The target was a tetratricopeptide repeat protein from Enterobacterales.

Target sequence, possibly a single domain: MNKGDYATKIMAAQELLKTDTTEESARKALSVADTALTQGARERYDWGALAHRIRGESFESLGQLSDALEAYEQALAMNPKVGVLRRATTLRKKLSAKK

Starting nanobody, numbered sequentially along the chain: EVQLVESGGGLVQAGGSLGLSCSASGLDISDSVMGWYRQAPGKQREFVARIVLVDIANYADTVKGRFTISRDNAKNTVYLQMNSLKPEDTAVYYCSSVDEDDAEYWGQGTLVTVSS

A model of the two together, with the target as the first chain:
Amino acid sequence: MNKGDYATKIMAAQELLKTDTTEESARKALSVADTALTQGARERYDWGALAHRIRGESFESLGQLSDALEAYEQALAMNPKVGVLRRATTLRKKLSAKK
Amino acid sequence: EVQLVESGGGLVQAGGSLGLSCSASGLDISDSVMGWYRQAPGKQREFVARIVLVDIANYADTVKGRFTISRDNAKNTVYLQMNSLKPEDTAVYYCSSVDEDDAEYWGQGTLVTVSS
Repeated sequence: MNKGDYATKIMAAQELLKTDTTEESARKALSVADTALTQGARERYDWGALAHRIRGESFESLGQLSDALEAYEQALAMNPKVGVLRRATTLRKKLSAKK
Repeated sequence: EVQLVESGGGLVQAGGSLGLSCSASGLDISDSVMGWYRQAPGKQREFVARIVLVDIANYADTVKGRFTISRDNAKNTVYLQMNSLKPEDTAVYYCSSVDEDDAEYWGQGTLVTVSS
């Protein structure tokens, strides 16, 4: 697997989410992150965690909060310092309160 | 003040089993990412196991199928069950935590010695 291929995709998806809050951009970022994971990012704690974080952010932007939490937890399992723990605990409490 | 205190280390024969515990105080493990690392003499500290909020766990390849991380949020305690131990598992085992502010905490470690 070529690190450059999935790293470029991950960085592009991250930048897209920073600059564009539309549903279309969230779906694109999600698709790019999923592709990066299948192309080898899943095997790297740093790039795999960031790809899962991007999935979580995309799902959150799409209002899919349960999917977002699951993605954030996958990111944290790979790298606890990926920067989404507070987001994940907040989502967990929010989803528990809906019950 | 955050404290992580490991216990359960000792001397065990190869093929045996040993359970480690990590008691936490000053933080709520239910809102933290908890983990185990180990350091053998003369080697760098290496990742062993990690458990996240809904008990999703990740393991180093060298311990998969033999080690199990778990936690009891009511007791604020994390466990590492180690089965089918090998001399290569000999190390000081450290409990770790990362809290919501990304602060990282470490225990003082517990020594596990696996004799052949």

Nothing here was measured: all structures and effects on binding were predicted.

## Mutant 1

R50K/E104W replaced CDR2 Arg50, which lay against target Ala77 and Pro80 and hydrogen-bonded to the Ala77 backbone, and CDR3 Glu104, which grazed target Lys81. According to the model, the pair likely diminished binding greatly. No reliable pose emerged. Lysine may have lacked arginine's reach, although the tryptophan could also have been responsible.

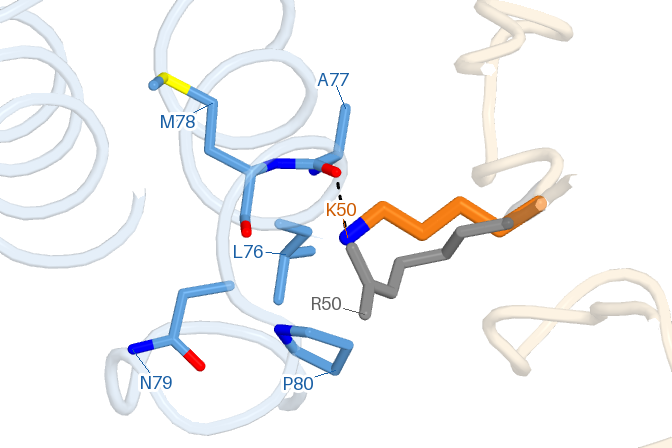
R50K near target Ala77 and Pro80, with the old side chain gray, the new one orange and target residues blue. Each close-up shows one of several predicted models, with close polar atoms joined by dashes; the text follows the consensus of the predictions, so the two can differ.

## Mutant 2

D31N/D101W removed two acids: CDR1 Asp31 formed salt bridges with target Arg92 and Lys93, and CDR3 Asp101 with target Arg86. Predicted recognition was far poorer than for the current lead, still the starting design. The nanobody could not be placed confidently, plausibly because neither replacement complemented these positive charges.

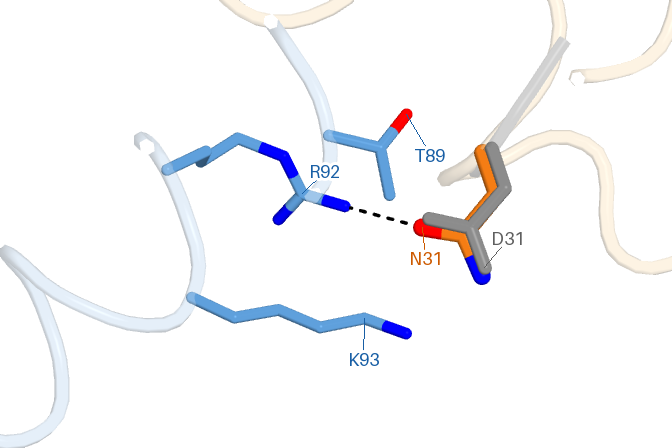
D31N beside target Thr89, Arg92 and Lys93.

## Mutant 3

V98L/D101N changed CDR3 Val98, which touched target Pro80 and Lys81, and neutralized Asp101, the partner of target Arg86. Computed binding strength seemed much lower than the lead's. Leu98 traded Lys81 for target Leu85, while Asn101 made only a hydrogen bond to Arg86. The missing charge and several lost contacts elsewhere may both have contributed.

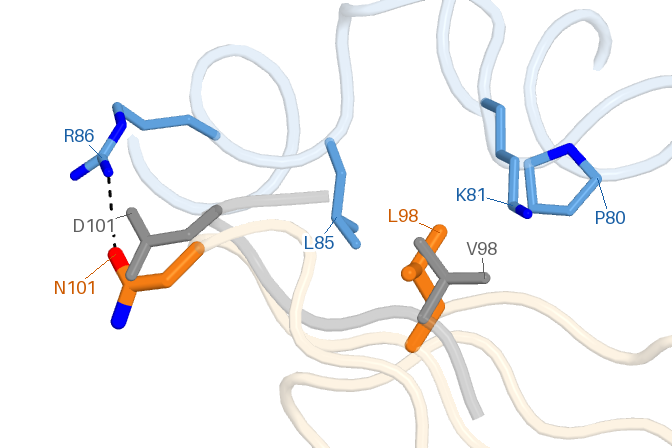
V98L/D101N with target Pro80, Lys81, Leu85 and Arg86.

## Mutant 4

S30D/D99E altered CDR1 Ser30, which made a backbone hydrogen bond with target Arg92, and CDR3 Asp99, which brushed target Leu85. Predicted binding was impaired. Asp30 added a salt bridge to Arg92, but binder Asp101 lost its bridge to target Arg86, perhaps because Glu99 disturbed the loop.

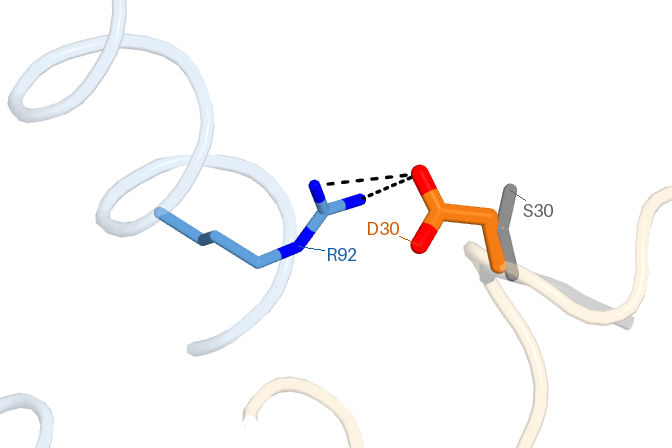
S30D beside target Arg92.

## Mutant 5

R50K/E100Q changed Arg50, by target Ala77 and Pro80, and CDR3 Glu100, which paired with target Arg86 and hydrogen-bonded to target Thr89. The model suggested a large loss of binding and gave no dependable pose. R50K had now accompanied two such results, but removing the Glu100 charge was also a plausible cause.

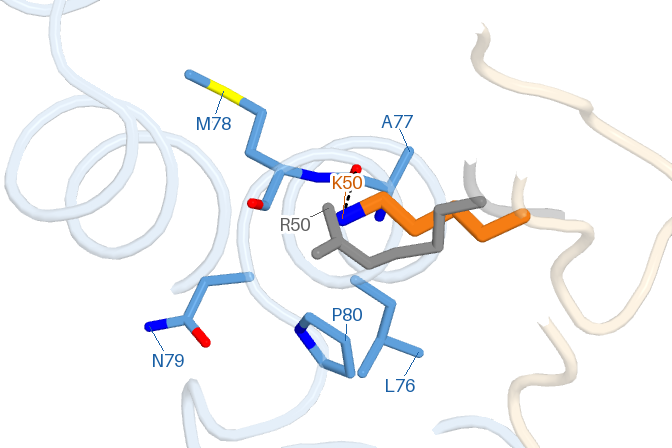
R50K with target residues Leu76 through Pro80.

## Mutant 6

S30F/S32Y/D101S/D102Q replaced the binder's contacts with target Arg92 (Ser30) and Arg86 (Asp101), along with Ser32, near target Leu85, and Asp102, near target Pro80, Lys81 and Gly83. Modelled recognition was far poorer than the lead's, and the placement was uncertain. Two added rings may have crowded CDR1 while CDR3 lost useful negative charge.

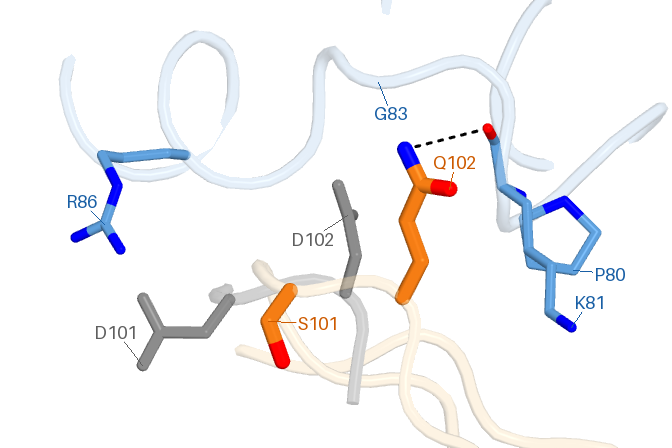
D101S/D102Q with target Pro80, Lys81, Gly83 and Arg86.

## Mutant 7

S30Y/R50D/D101R/E104R enlarged Ser30, by target Arg92, and reversed the charges facing target Ala77 (Arg50), Arg86 (Asp101) and Lys81 (Glu104). Predicted strength fell far below the lead's. No convincing complex resulted. The new arginines would presumably repel Arg86 and Lys81, and aspartate could not donate arginine's hydrogen bond.

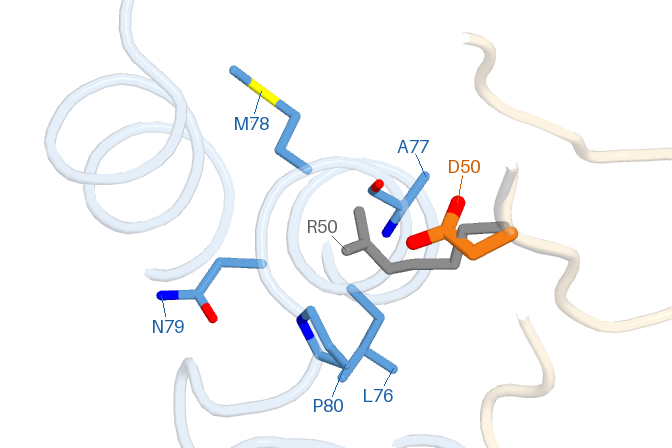
R50D laid onto the earlier design's pose, near target Ala77 and Pro80.

## Mutant 8

V98M/E100L changed Val98, against target Pro80 and Lys81, and Glu100, bonded to target Arg86 and Thr89. In the prediction, binding was impaired. Met98 kept valine's partners, and Leu100 lay against target Leu85, Arg86 and Thr89. Nonpolar contact apparently did not repay the lost salt bridge and hydrogen bond.

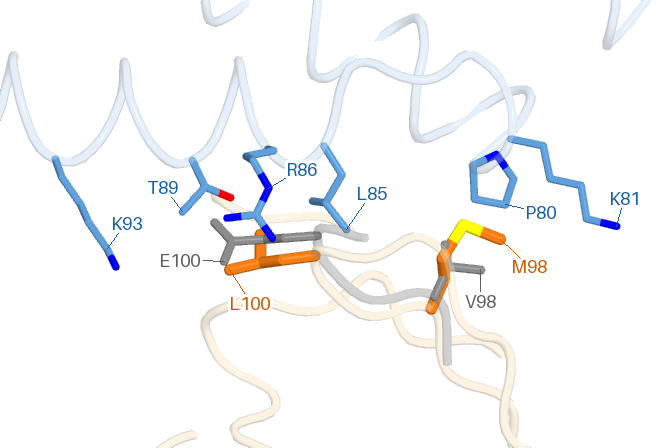
V98M/E100L with target Pro80, Lys81, Leu85, Arg86 and Thr89.

## Mutant 9

D31W/L53D/I56R/D99V replaced Asp31, paired with target Arg92 and Lys93, and the peripheral Asp99. In CDR2, Leu53 had rested on target Leu85, Ala88 and Thr89, and Ile56 on target Glu73. By the model's account, binding likely diminished sharply. No trustworthy pose was found. Losing salt bridges while putting a charge against a largely nonpolar patch offered one explanation.

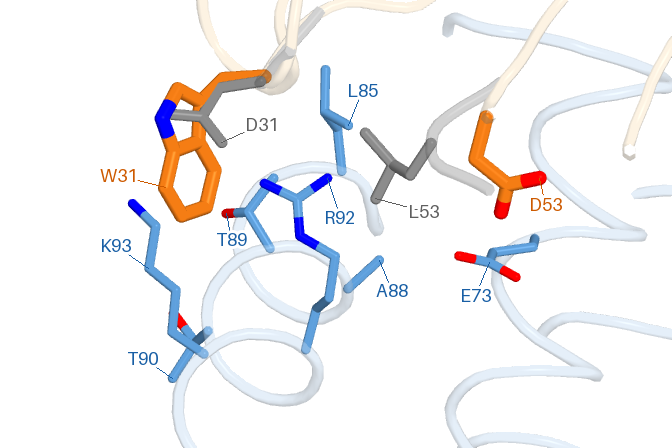
D31W/L53D laid onto the earlier design's pose, near target Leu85, Ala88, Thr89, Arg92 and Lys93.

## Mutant 10

S30E/D99S revisited Ser30, backbone-bonded to target Arg92, and Asp99, at the edge of target Leu85. Predicted recognition was poorer than the lead's. Glu30 lost the hydrogen bond without forming a salt bridge, and Ser99 remained peripheral. An acid near an arginine apparently did not guarantee pairing.

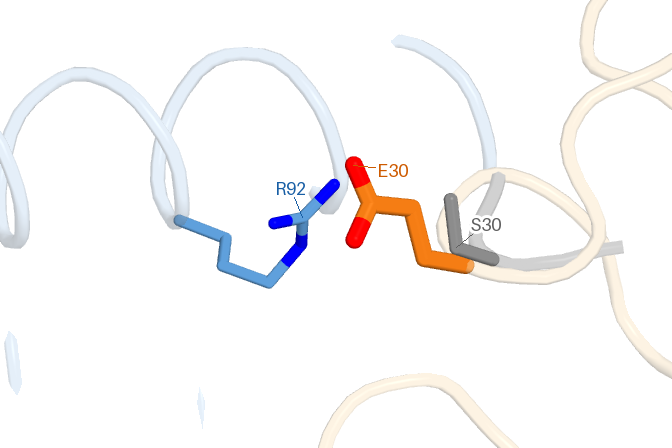
S30E beside target Arg92.

## Mutant 11

V54L/D102E lengthened CDR2 Val54, which touched target Glu73, and Asp102, which skimmed target Pro80, Lys81 and Gly83. Computed binding strength seemed higher, and this mutant became the current lead. Leu54 reached target Leu69 and Arg92, and both it and binder Leu53 gained backbone hydrogen bonds with Glu73. Glu102 lay against Lys81 and hydrogen-bonded to the Gly83 backbone. Extra reach with unchanged chemistry probably helped at one or both sites.

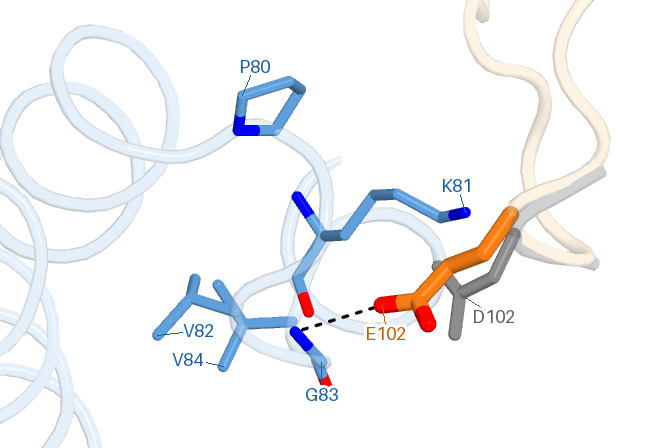
D102E with target residues Pro80 through Val84.

## Mutant 12

D31E/L53Q, built on the new lead, changed Asp31, paired with target Arg92 and Lys93, and Leu53, against target Glu73, Leu85, Ala88 and Thr89. Predicted binding was essentially unchanged, and the lead was kept. Glu31 bridged only to Lys93, and Gln53 left Leu85 and Ala88 but hydrogen-bonded to Thr89 and Arg92. These bonds may have offset the losses, which included the hydrogen bonds of binder Ser30 and Glu100.

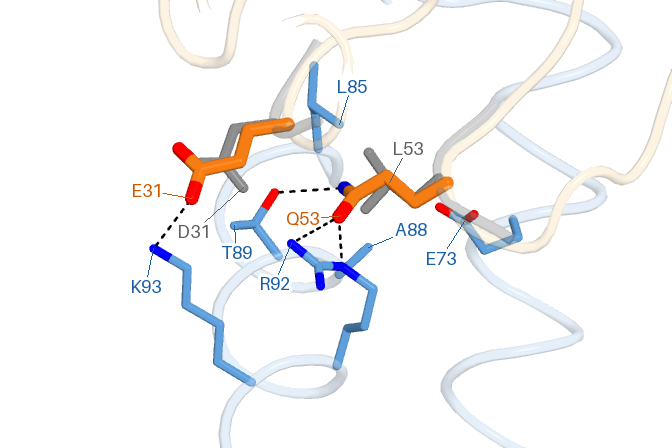
D31E/L53Q with target Glu73, Thr89, Arg92 and Lys93.

## Mutant 13

S30V/L53Y/I56H/V98Y altered residues touching target Arg92 (Ser30), the Leu85 patch (Leu53), Glu73 (Ile56) and Pro80 (Val98). The model indicated that binding likely diminished. His56 hydrogen-bonded to target Glu70 and Tyr98 spread its contacts, but Tyr53 left the patch, Val30 lost its hydrogen bond, and binder Asp31 lost target Lys93. The rings may have displaced better-fitting interactions.

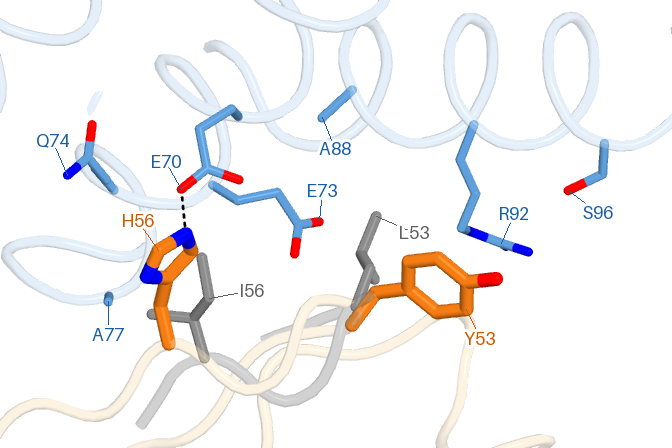
L53Y/I56H with target Glu70, Glu73, Gln74 and Arg92.

## Mutant 14

D31E/D99F changed Asp31, the partner of target Arg92 and Lys93, and Asp99, barely in contact with target Leu85. Modelled recognition was far poorer than the lead's. Glu31 again lost Arg92, and Phe99 gained nothing. The lost contacts resembled those of mutant 12, so either Gln53 had compensated there or Asp99 mattered in a way its contacts did not reveal.

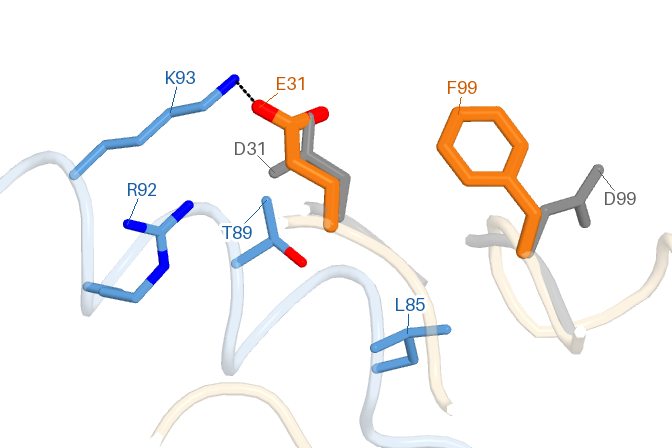
D31E/D99F with target Leu85, Thr89, Arg92 and Lys93.

## Mutant 15

D31E/L53E/L54I/D99R changed the same two aspartates, plus Leu53 and Leu54, both backbone-bonded to target Glu73. Predicted strength was much lower than the lead's. Glu53 paired with target Arg92 but sat close to the like-charged Glu73, Ile54 made no consistent contact, and binder Asp101 lost target Arg86. Repulsion and a loosened CDR2 probably contributed.

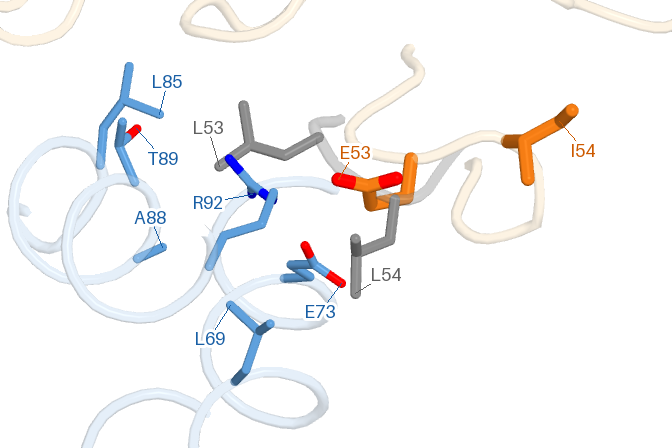
L53E/L54I with target Leu69, Glu73, Leu85 and Arg92.

## Mutant 16

S30A/V52T/I56L/E104Q changed Ser30, by target Arg92; CDR2 Val52, against target Glu73, Leu76 and Ala77; Ile56, against Glu73; and Glu104, which in this lead paired with target Lys81. Predicted binding improved, making this the current lead. Thr52 kept valine's contacts and hydrogen-bonded to Glu73, while Leu56 extended to target Gln74 and Ala77. Ala30 retained the backbone bond, and Gln104 hydrogen-bonded to Lys81. The closer CDR2 fit was a plausible cause, though no substitution was tested alone.

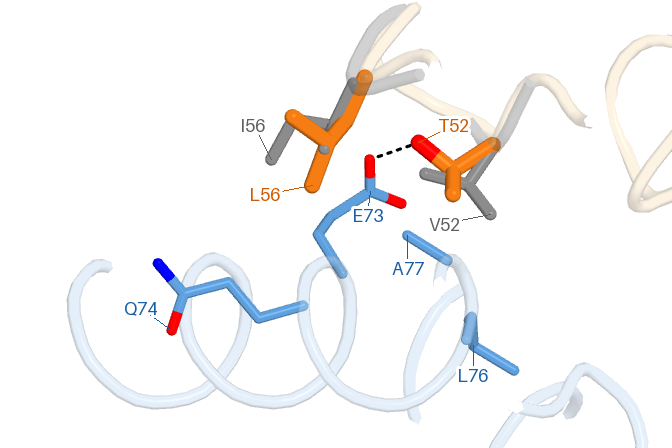
V52T/I56L with target Glu73, Gln74, Leu76 and Ala77.

## Mutant 17

D31G/D55N/L56P/E100Y replaced the salt-bridging Asp31 and Glu100, along with Asp55, which grazed target Glu73, and Leu56, which spanned target Glu73, Gln74 and Ala77. According to the model, binding likely fell greatly. Gly31 and Tyr100 formed no salt bridges, Pro56 touched only Glu73, and Asn55 stayed marginal. The lost charge pairs probably accounted for much of the drop.

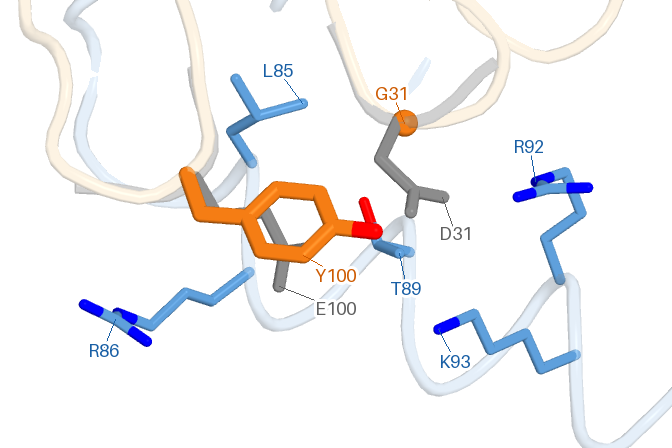
D31G/E100Y with target Arg86, Thr89, Arg92 and Lys93.

## What the predictions favored

Mutant 16 was the best design, carrying S30A/V52T/V54L/I56L/D102E/E104Q. Its interface was modelled confidently, and its predicted binding far exceeded that of the starting nanobody.

Final sequence: EVQLVESGGGLVQAGGSLGLSCSASGLDIADSVMGWYRQAPGKQREFVARITLLDLANYADTVKGRFTISRDNAKNTVYLQMNSLKPEDTAVYYCSSVDEDEAQYWGQGTLVTVSS

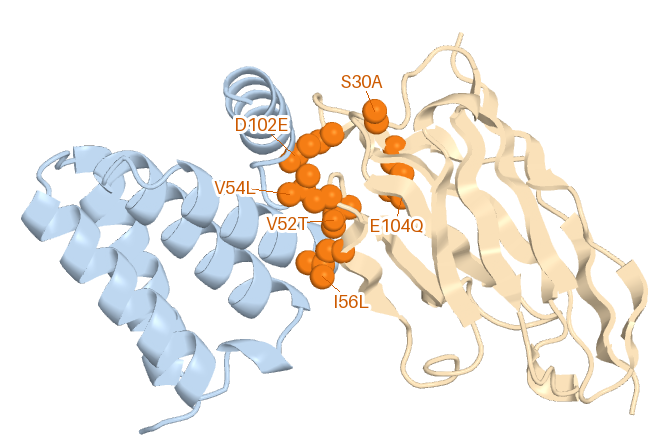
The final complex, with the target pale blue, the binder pale orange and side chains that differ from the start as orange spheres.

The predictions favored acids facing the target's basic helix: binder Asp31 at Arg92 and Lys93, and binder Glu100 and Asp101 at Arg86. Around target Glu73, they favored a small hydrogen-bonding side chain at binder position 52 and leucines at 54 and 56. Binder Leu53 covered target Leu85, Ala88 and Thr89, though glutamine appeared tolerable there. Along the target's stretch from Leu76 to Gly83, binder Val33 and Val98 supplied compact nonpolar contacts, Arg50 and Asn58 bonded to the backbone, and Glu102 and Gln104 flanked Lys81.

The predictions disfavored mutants that removed the acids at binder positions 31, 100 or 101, replaced Arg50 or Asp99, put an acid at 53, or introduced large aromatic residues. Because substitutions always came in groups, these preferences remained inferences, but both predicted gains came from modest changes that left the salt bridges to target Arg86, Arg92 and Lys93 intact.